# Mutations in a minibinder against a Sphingomonadales lysozyme

The target is a lysozyme from Sphingomonadales: MIWTQAECDARFDRDIVRYVEEVAAALGDAPTTRDQFDALVSYHYNTGAIGRATLTRLHKAGRFAEAQAEVGKWIYNDGRPMDGLRIRRNDEAALYGLI

The starting design is an 87-residue minibinder: MSIEEQIKILEEVLDFLQNKSDNYTKEEIYSIVLNKVEGMREEPIFKEFFEELEKGKKWKQAVAVRSLYIARSRVILRLLREELANQ

Modelled complex:
């Protein structure tokens, strides 16, 4: 079965609720901007790693520049990145750094 | 309430959450969204939405609450639009 763009978007919307909840639980009350939160949800959706990642600890400690650098490291430490996956993680690091 | 009316209300909810909610506390966001959707409380497709509204009250920050409500609103909106298109 071939899905339309709308069907793919609907599956993403259903799946993303879980990742939002997992990111929210991992961050607790740590100060987080909208752009940071969205970047972390995107990161977690693609990696599954929010609960164990060094970037989570750094973010909770307020060490945002170091956390941003950790998003970049996952491109290299996740094996040989595919072009699309690599581009997305770079976009996540850039979004995280906007504030 | 008709499917079209439900769609319109969810579009207003999403517009608020995505474009107009940055200066609100999580409690204000909960109250505003609840007020918009209360008329749909008995609609079966909204059962999980109202459960998620209450779950969102447990999160510490507005960004988490906002993202949760956006994600759930999008799920229901797509289901309603599909149902309307099949009429």

Every structure and outcome here is a computed prediction, with no laboratory measurement behind it.

Variant 1. The starting design serves as the first template, the best design so far. With the binder mutations L17->M, K55->V and R66->N, the modelled interface deteriorates. In the template, the backbone of L17 in helix 1 hydrogen-bonds to target R34, K55 in helix 3 forms a salt bridge with target E21, and R66 in helix 4 lies against target R34 despite their like charges. The variant has no reliable placement, so its contacts are unknown. Valine cannot keep the salt bridge, which is a plausible cost, but any of the mutations could contribute.

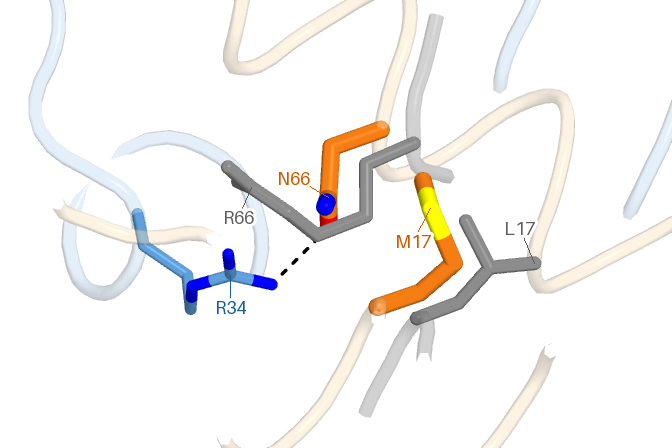
R66->N and L17->M are shown near target R34, with old side chains in gray, new ones in orange and the target in blue. Throughout, dashed lines are the polar contacts of just the one model drawn; the description keeps to bonds found in a majority of the models.

Variant 2. Combining W59->V, Q61->R and S67->N makes the modelled interface deteriorate sharply. In the template's loop before helix 4, W59 covers target E21, A24 and A25, while Q61 hydrogen-bonds to the target backbone at G28, A30 and T32. Binder S67, in helix 4, touches target V20 and F37. No dependable pose remains, and with several patches altered together, the damage cannot be traced to one mutation.

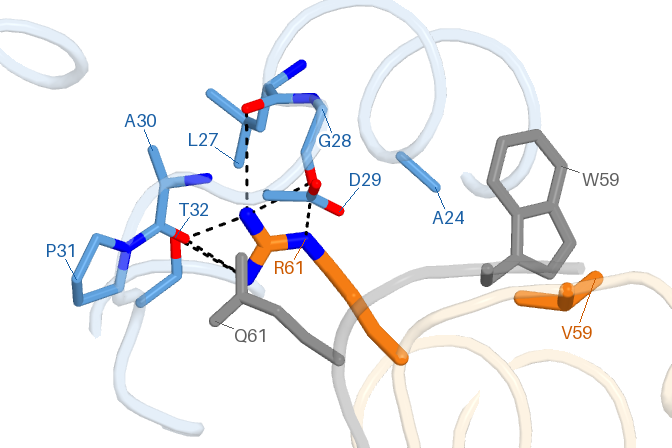
Q61->R and W59->V are shown with target A24 and the stretch from L27 to T32.

Variant 3. With A64->K alone, the modelled interface deteriorates. Binder A64, in helix 4, rests its methyl group against target F37. The lysine variant cannot be placed with confidence, but a long, charged side chain probably fits poorly where a small, nonpolar one meets an aromatic ring.

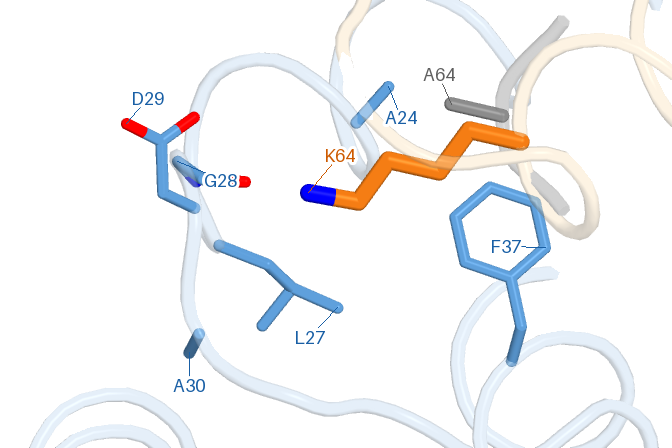
A64->K is shown with target A24, L27 to A30, and F37.

Variant 4. The mutations are K60->H, Q61->R and I70->E, and the modelled interface deteriorates greatly, leaving the binder's position uncertain. Template K60 lies against target G28 and D29, beside the hydrogen bonds made by binder Q61. Binder I70, in helix 4, has no consistent contact with the target. Arginine at position 61 also appears in variant 2, which makes it a suspect, although neither variant isolates it.

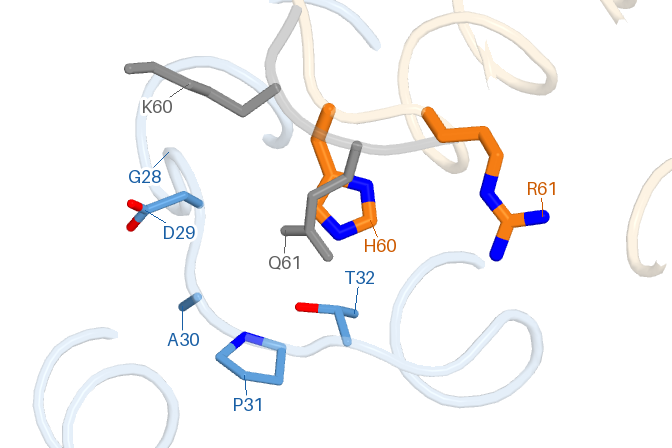
Q61->R and K60->H are shown beside target G28 to T32, with the variant laid onto the template's pose.

Variant 5. K60->L leaves the modelled interface essentially unchanged, and the template keeps its lysine. Leucine lies against target G28 and D29 just as lysine does. This suggests that the hydrocarbon part of the side chain is enough at this loop position, and that the positive charge adds little, even next to an aspartate.

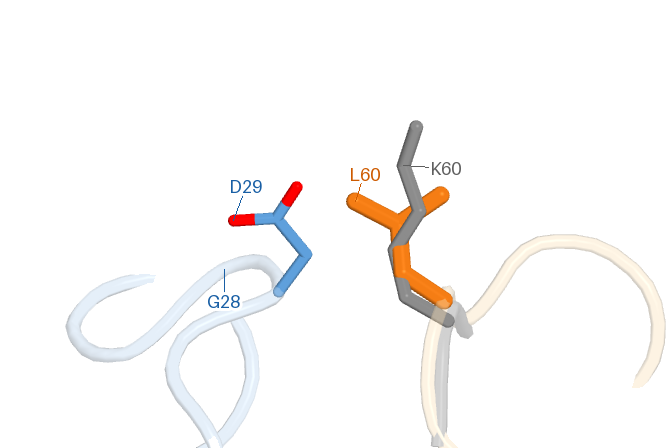
K60->L is shown beside target G28 and D29.

Variant 6. When Q18->W, N19->D and V63->Y are made together, the modelled interface deteriorates severely. In helix 1 of the template, Q18 hydrogen-bonds through its backbone to target R34, and N19 has no lasting target contact. In helix 4, V63 sits against target F37. The variant yields no trustworthy pose. Tyrosine may be too large for the valine's place, though the helix 1 mutations could also matter.

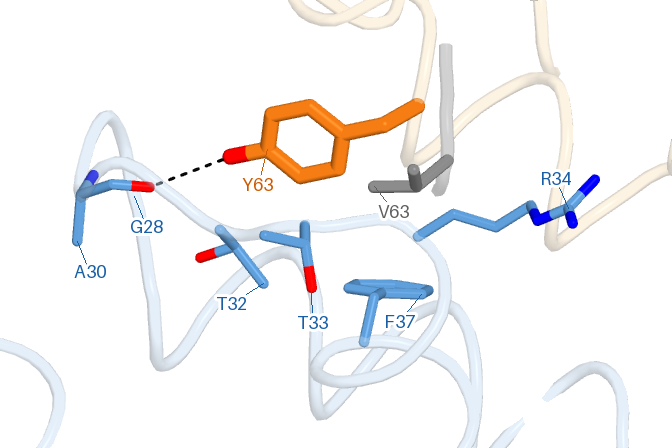
V63->Y is shown with target G28, A30, T32, T33, R34 and F37.

Variant 7. Q61->Y, on its own, causes a large deterioration of the modelled interface. The binder's glutamine touches target D29 and hydrogen-bonds to the backbone of target G28, A30 and T32, whereas the tyrosine variant has no settled position. A likely explanation is that a bulky, rigid ring cannot be accommodated against this target loop.

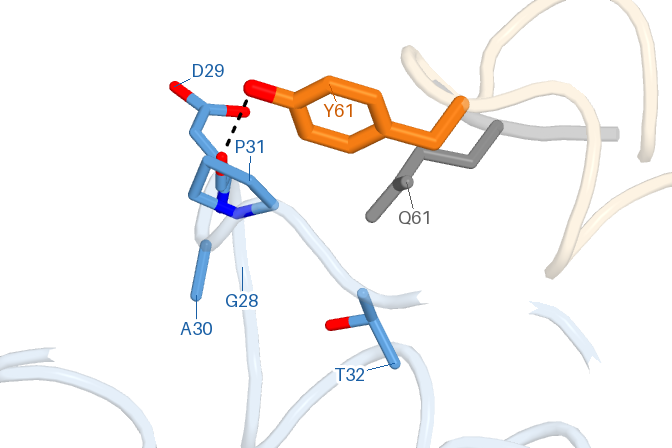
Q61->Y is shown beside target residues G28 to T32.

Variant 8. Under V63->W, the modelled interface deteriorates steeply. The contact between binder V63 and target F37 gives way to an uncertain pose. Tryptophan is hydrophobic too, so size and shape are the probable trouble, which would also fit the tyrosine in variant 6. An aromatic residue on the target does not guarantee room for another ring opposite it.

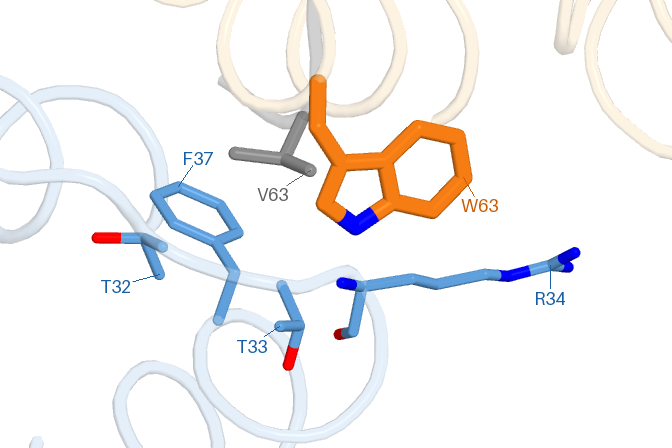
V63->W is shown with target T32, T33, R34 and F37.

Variant 9. This variant carries D22->H, K60->Q and A71->Q, and its modelled interface deteriorates greatly. In the template, loop residue D22 forms a salt bridge with target R34, K60 touches target G28 and D29, and A71 in helix 4 meets target V17. The new contacts cannot be read reliably. Losing the negative charge at position 22 and crowding position 71 are both plausible costs, while the tolerance of leucine makes position 60 a weaker suspect.

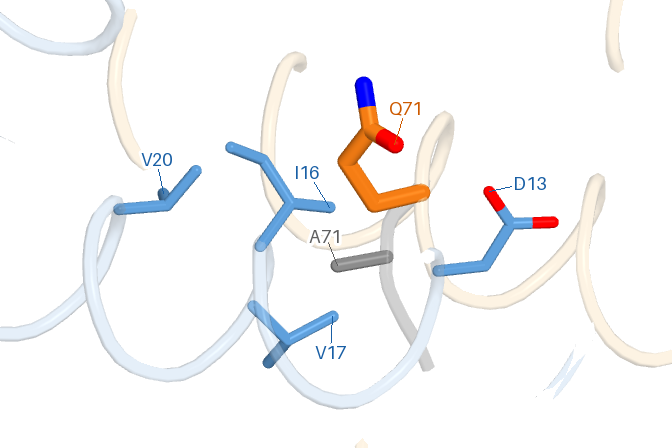
A71->Q is shown with target D13, I16, V17 and V20.

Variant 10. With S67->K, the modelled interface improves, and this variant becomes the template. Like serine, lysine at this helix 4 position touches target V20 and F37, but it also reaches target D38 to form a salt bridge. The gain plausibly comes from lysine's construction: a hydrocarbon stem that can lie along nonpolar residues, and a charged tip that can pair with an acid beyond them.

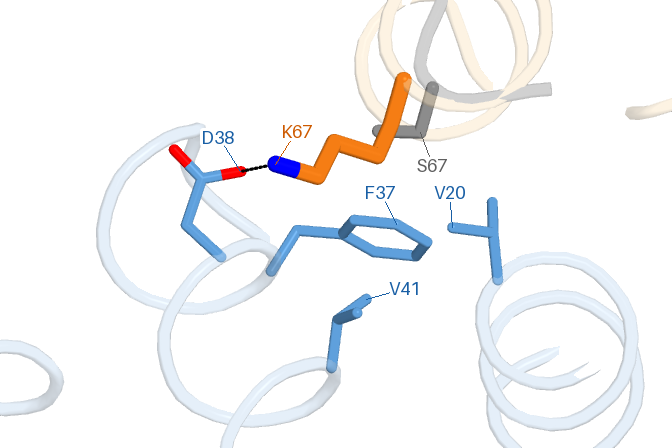
S67->K is shown with target V20, F37, D38 and V41.

Variant 11. R72->I makes the modelled interface deteriorate sharply. In the current template, R72 in helix 4 lies against target V17, and with isoleucine there the binder has no dependable placement. Isoleucine would ordinarily be a reasonable partner for valine, so the contacts do not explain this result.

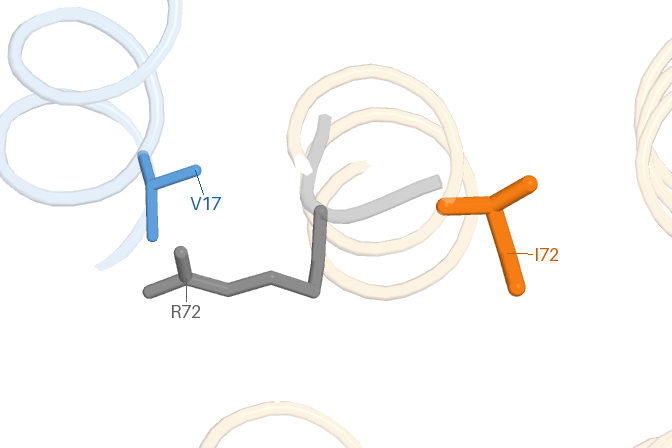
R72->I is shown near target V17, with the variant laid onto the template's pose.

Variant 12. After W59->F, the modelled interface holds about steady, so the template stays as it is. Phenylalanine keeps the contacts with target E21 and A24 that tryptophan makes in this template, although binder A71 loses touch with target V17. The smaller aromatic ring appears sufficient to cover this part of the target helix.

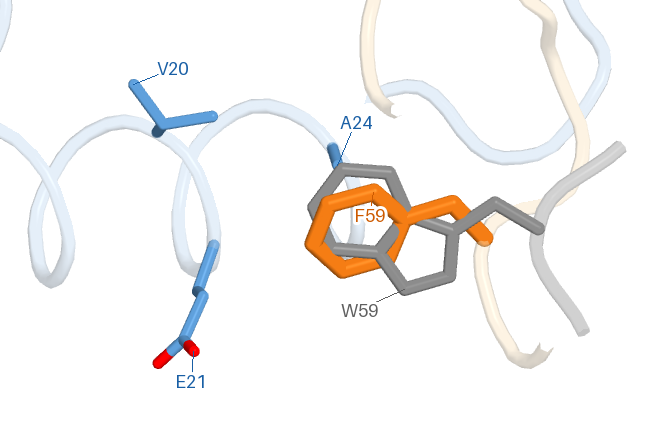
W59->F is shown with target V20, E21 and A24.

Variant 13. Together, K60->Y, A71->V and E82->Y bring a large deterioration of the modelled interface, and no clear pose survives. Template K60 touches target D29 and A71 touches target V17, while E82, late in helix 4, has no regular target partner. As in variant 9, binder position 71 grows larger. It may have little spare room, and valine also favors helices less than alanine does, but neither tyrosine can be ruled out.

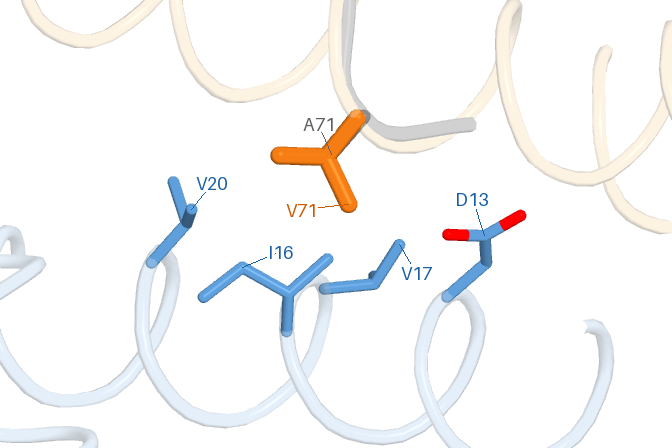
A71->V is shown with target D13, I16, V17 and V20, with the variant laid onto the template's pose.

Variant 14. The single mutation is K67->L, and the modelled interface deteriorates severely. Binder K67 lies along target V20 and F37 and pairs with target D38, whereas the leucine variant cannot be positioned reliably. Leucine cannot form the salt bridge, but serine also lacks it and still supports a defined pose. Leucine's branched bulk may therefore be an added problem, fitting less well than either a small serine or a slender lysine.

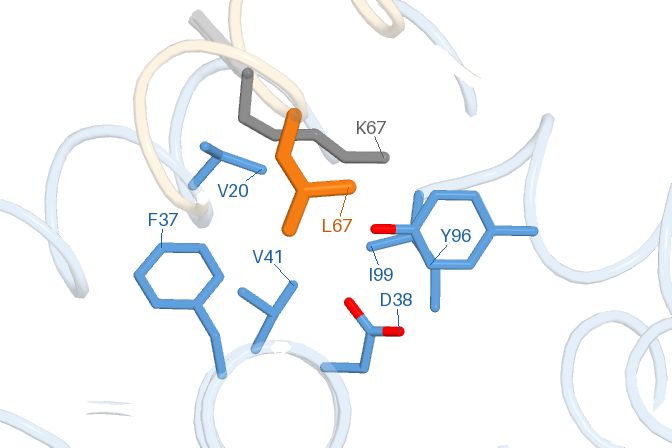
K67->L is shown with target V20, F37, D38, V41, Y96 and I99.

Variant 15. Q61->T improves the modelled interface and is carried into the template alongside K67. Threonine keeps the contact with target D29 but gives up glutamine's hydrogen bonds to the target backbone. Elsewhere, binder W59 gains a contact with target A25, binder A64 with target A24, and binder L68 with target V20. The shorter side chain may let the binder settle closer to the target helix, outweighing the lost bonds. That reading also fits the poor showing of the variants with the larger tyrosine or arginine here.

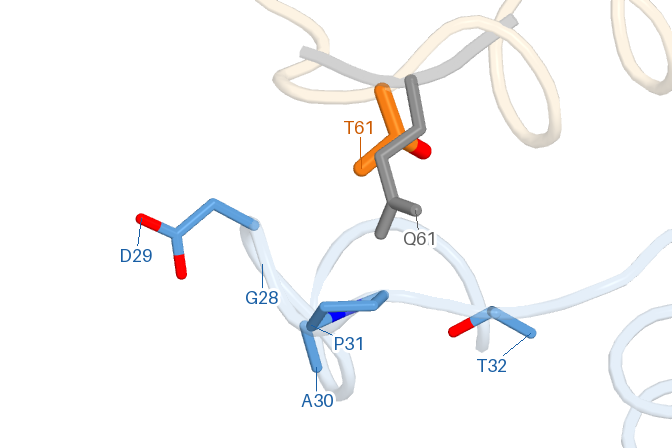
Q61->T is shown beside target residues G28 to T32.

Variant 16. With W59->F, K67->S and R72->I together, the modelled interface improves, and all three pass into the template. Binder F59 keeps target E21 and A24 but loses A25. Binder S67 keeps target F37 but loses V20 and the D38 salt bridge, and binder I72 touches target V17 as arginine does. Elsewhere, binder E48 in helix 3 gains a salt bridge with target R14, while binder L68 leaves target V20. No single mutation can take the credit. In earlier templates F59 is neutral, S67 trails lysine and I72 is very damaging, so their effects seem to depend on one another or on T61.

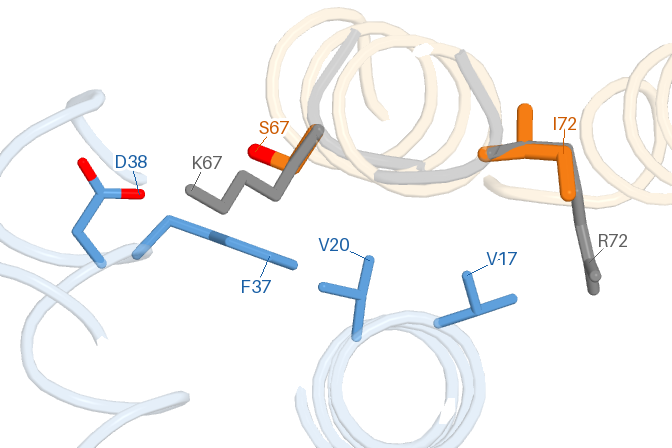
K67->S and R72->I are shown with target V17, V20, F37 and D38, with the old binder laid onto the new pose.

Variant 17. S21->H makes little difference to the modelled interface and is not kept. Binder S21, in the loop after helix 1, hydrogen-bonds to target R34, which histidine only grazes. Meanwhile, a backbone hydrogen bond to that arginine shifts from binder Q18 to N19. The serine's bond seems dispensable, perhaps because target R34 has other partners nearby.

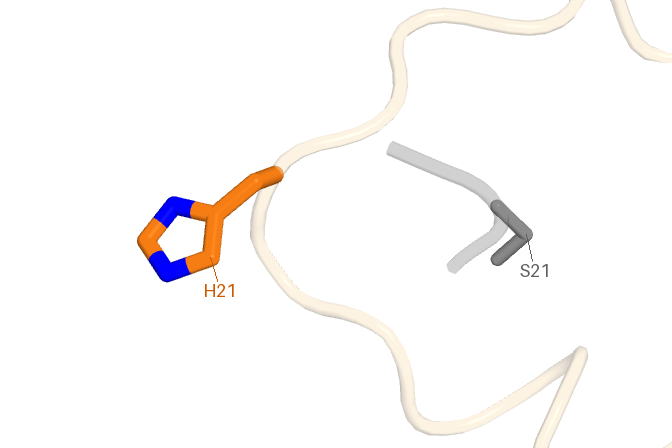
S21->H is shown with the old binder laid onto the new pose and no target residue close enough to draw.

Variant 18. On introducing Q18->K, A71->S and R81->Y, the modelled interface deteriorates greatly. In the template, the Q18 backbone bonds to target R34, A71 touches target V17, and R81 in helix 4 has no persistent target contact. The variant's pose is unresolved. Serine is small, so if position 71 is responsible, polarity or helix preference may matter there as well as size. The other mutations remain possible causes.

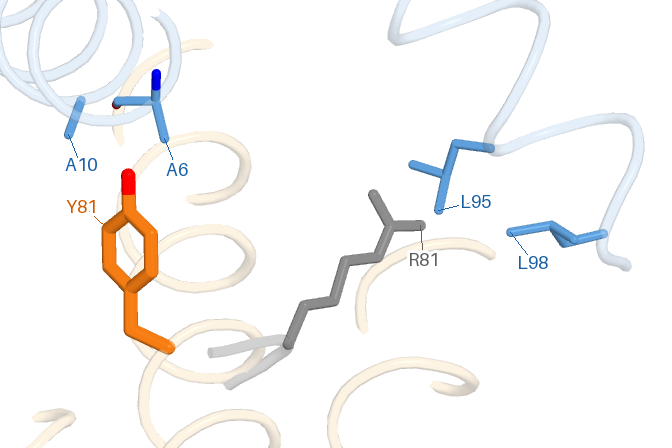
R81->Y is shown with target A6, A10, L95 and L98, with the variant laid onto the template's pose.

The best design overall is variant 16: MSIEEQIKILEEVLDFLQNKSDNYTKEEIYSIVLNKVEGMREEPIFKEFFEELEKGKKFKTAVAVRSLYIAISRVILRLLREELANQ

It differs from the start by W59->F, Q61->T and R72->I, with position 67 back at serine. Its modelled interface is greatly improved over the starting one and is predicted with confidence.

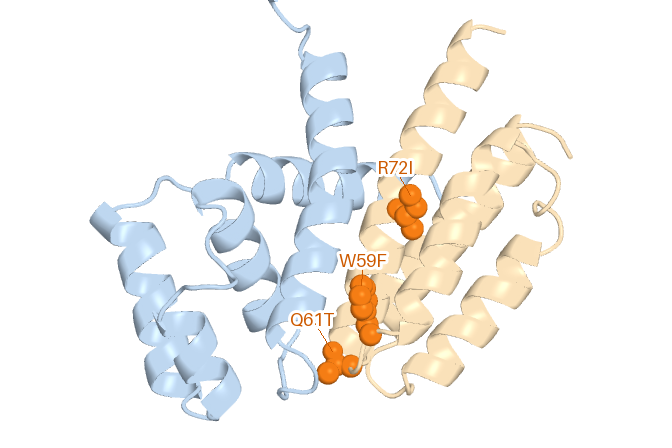
The whole final complex is shown with the target in pale blue, the binder in pale orange and the side chains that differ from the start as orange spheres.

## What the predictions favor against this target

Binder helix 4 carries the middle of the interface, and the predictions favor compact side chains there: V63 and A64 against target F37, and probably A71 against target V17, although A71 is never mutated alone. Position 67 accepts a small serine or a lysine that reaches target D38, depending on the surrounding sequence. Isoleucine at 72 is favored only in the company of F59, T61 and S67, so it is best treated as part of that set.

In the preceding binder loop, either phenylalanine or tryptophan at 59 covers target E21 and A24. Position 60 accepts lysine or leucine, and a short threonine at 61 is preferred beside target D29, even at the cost of hydrogen bonds.

Around these contacts, the best design pairs opposite charges: binder D22 with target R34, binder E48 with target R14, binder K55 with target E21, and binder R78 with target D13. The backbone of binder L17 and L17's neighbor Q18 also holds target R34. None of these interactions is tested in isolation, so their individual worth is uncertain.

The clearest things to avoid, on these predictions, are a large ring at binder position 61 or 63, lysine at 64 and leucine at 67. Near its F37 and its loop from G28 to T32, this target appears to favor a close fit over added bulk.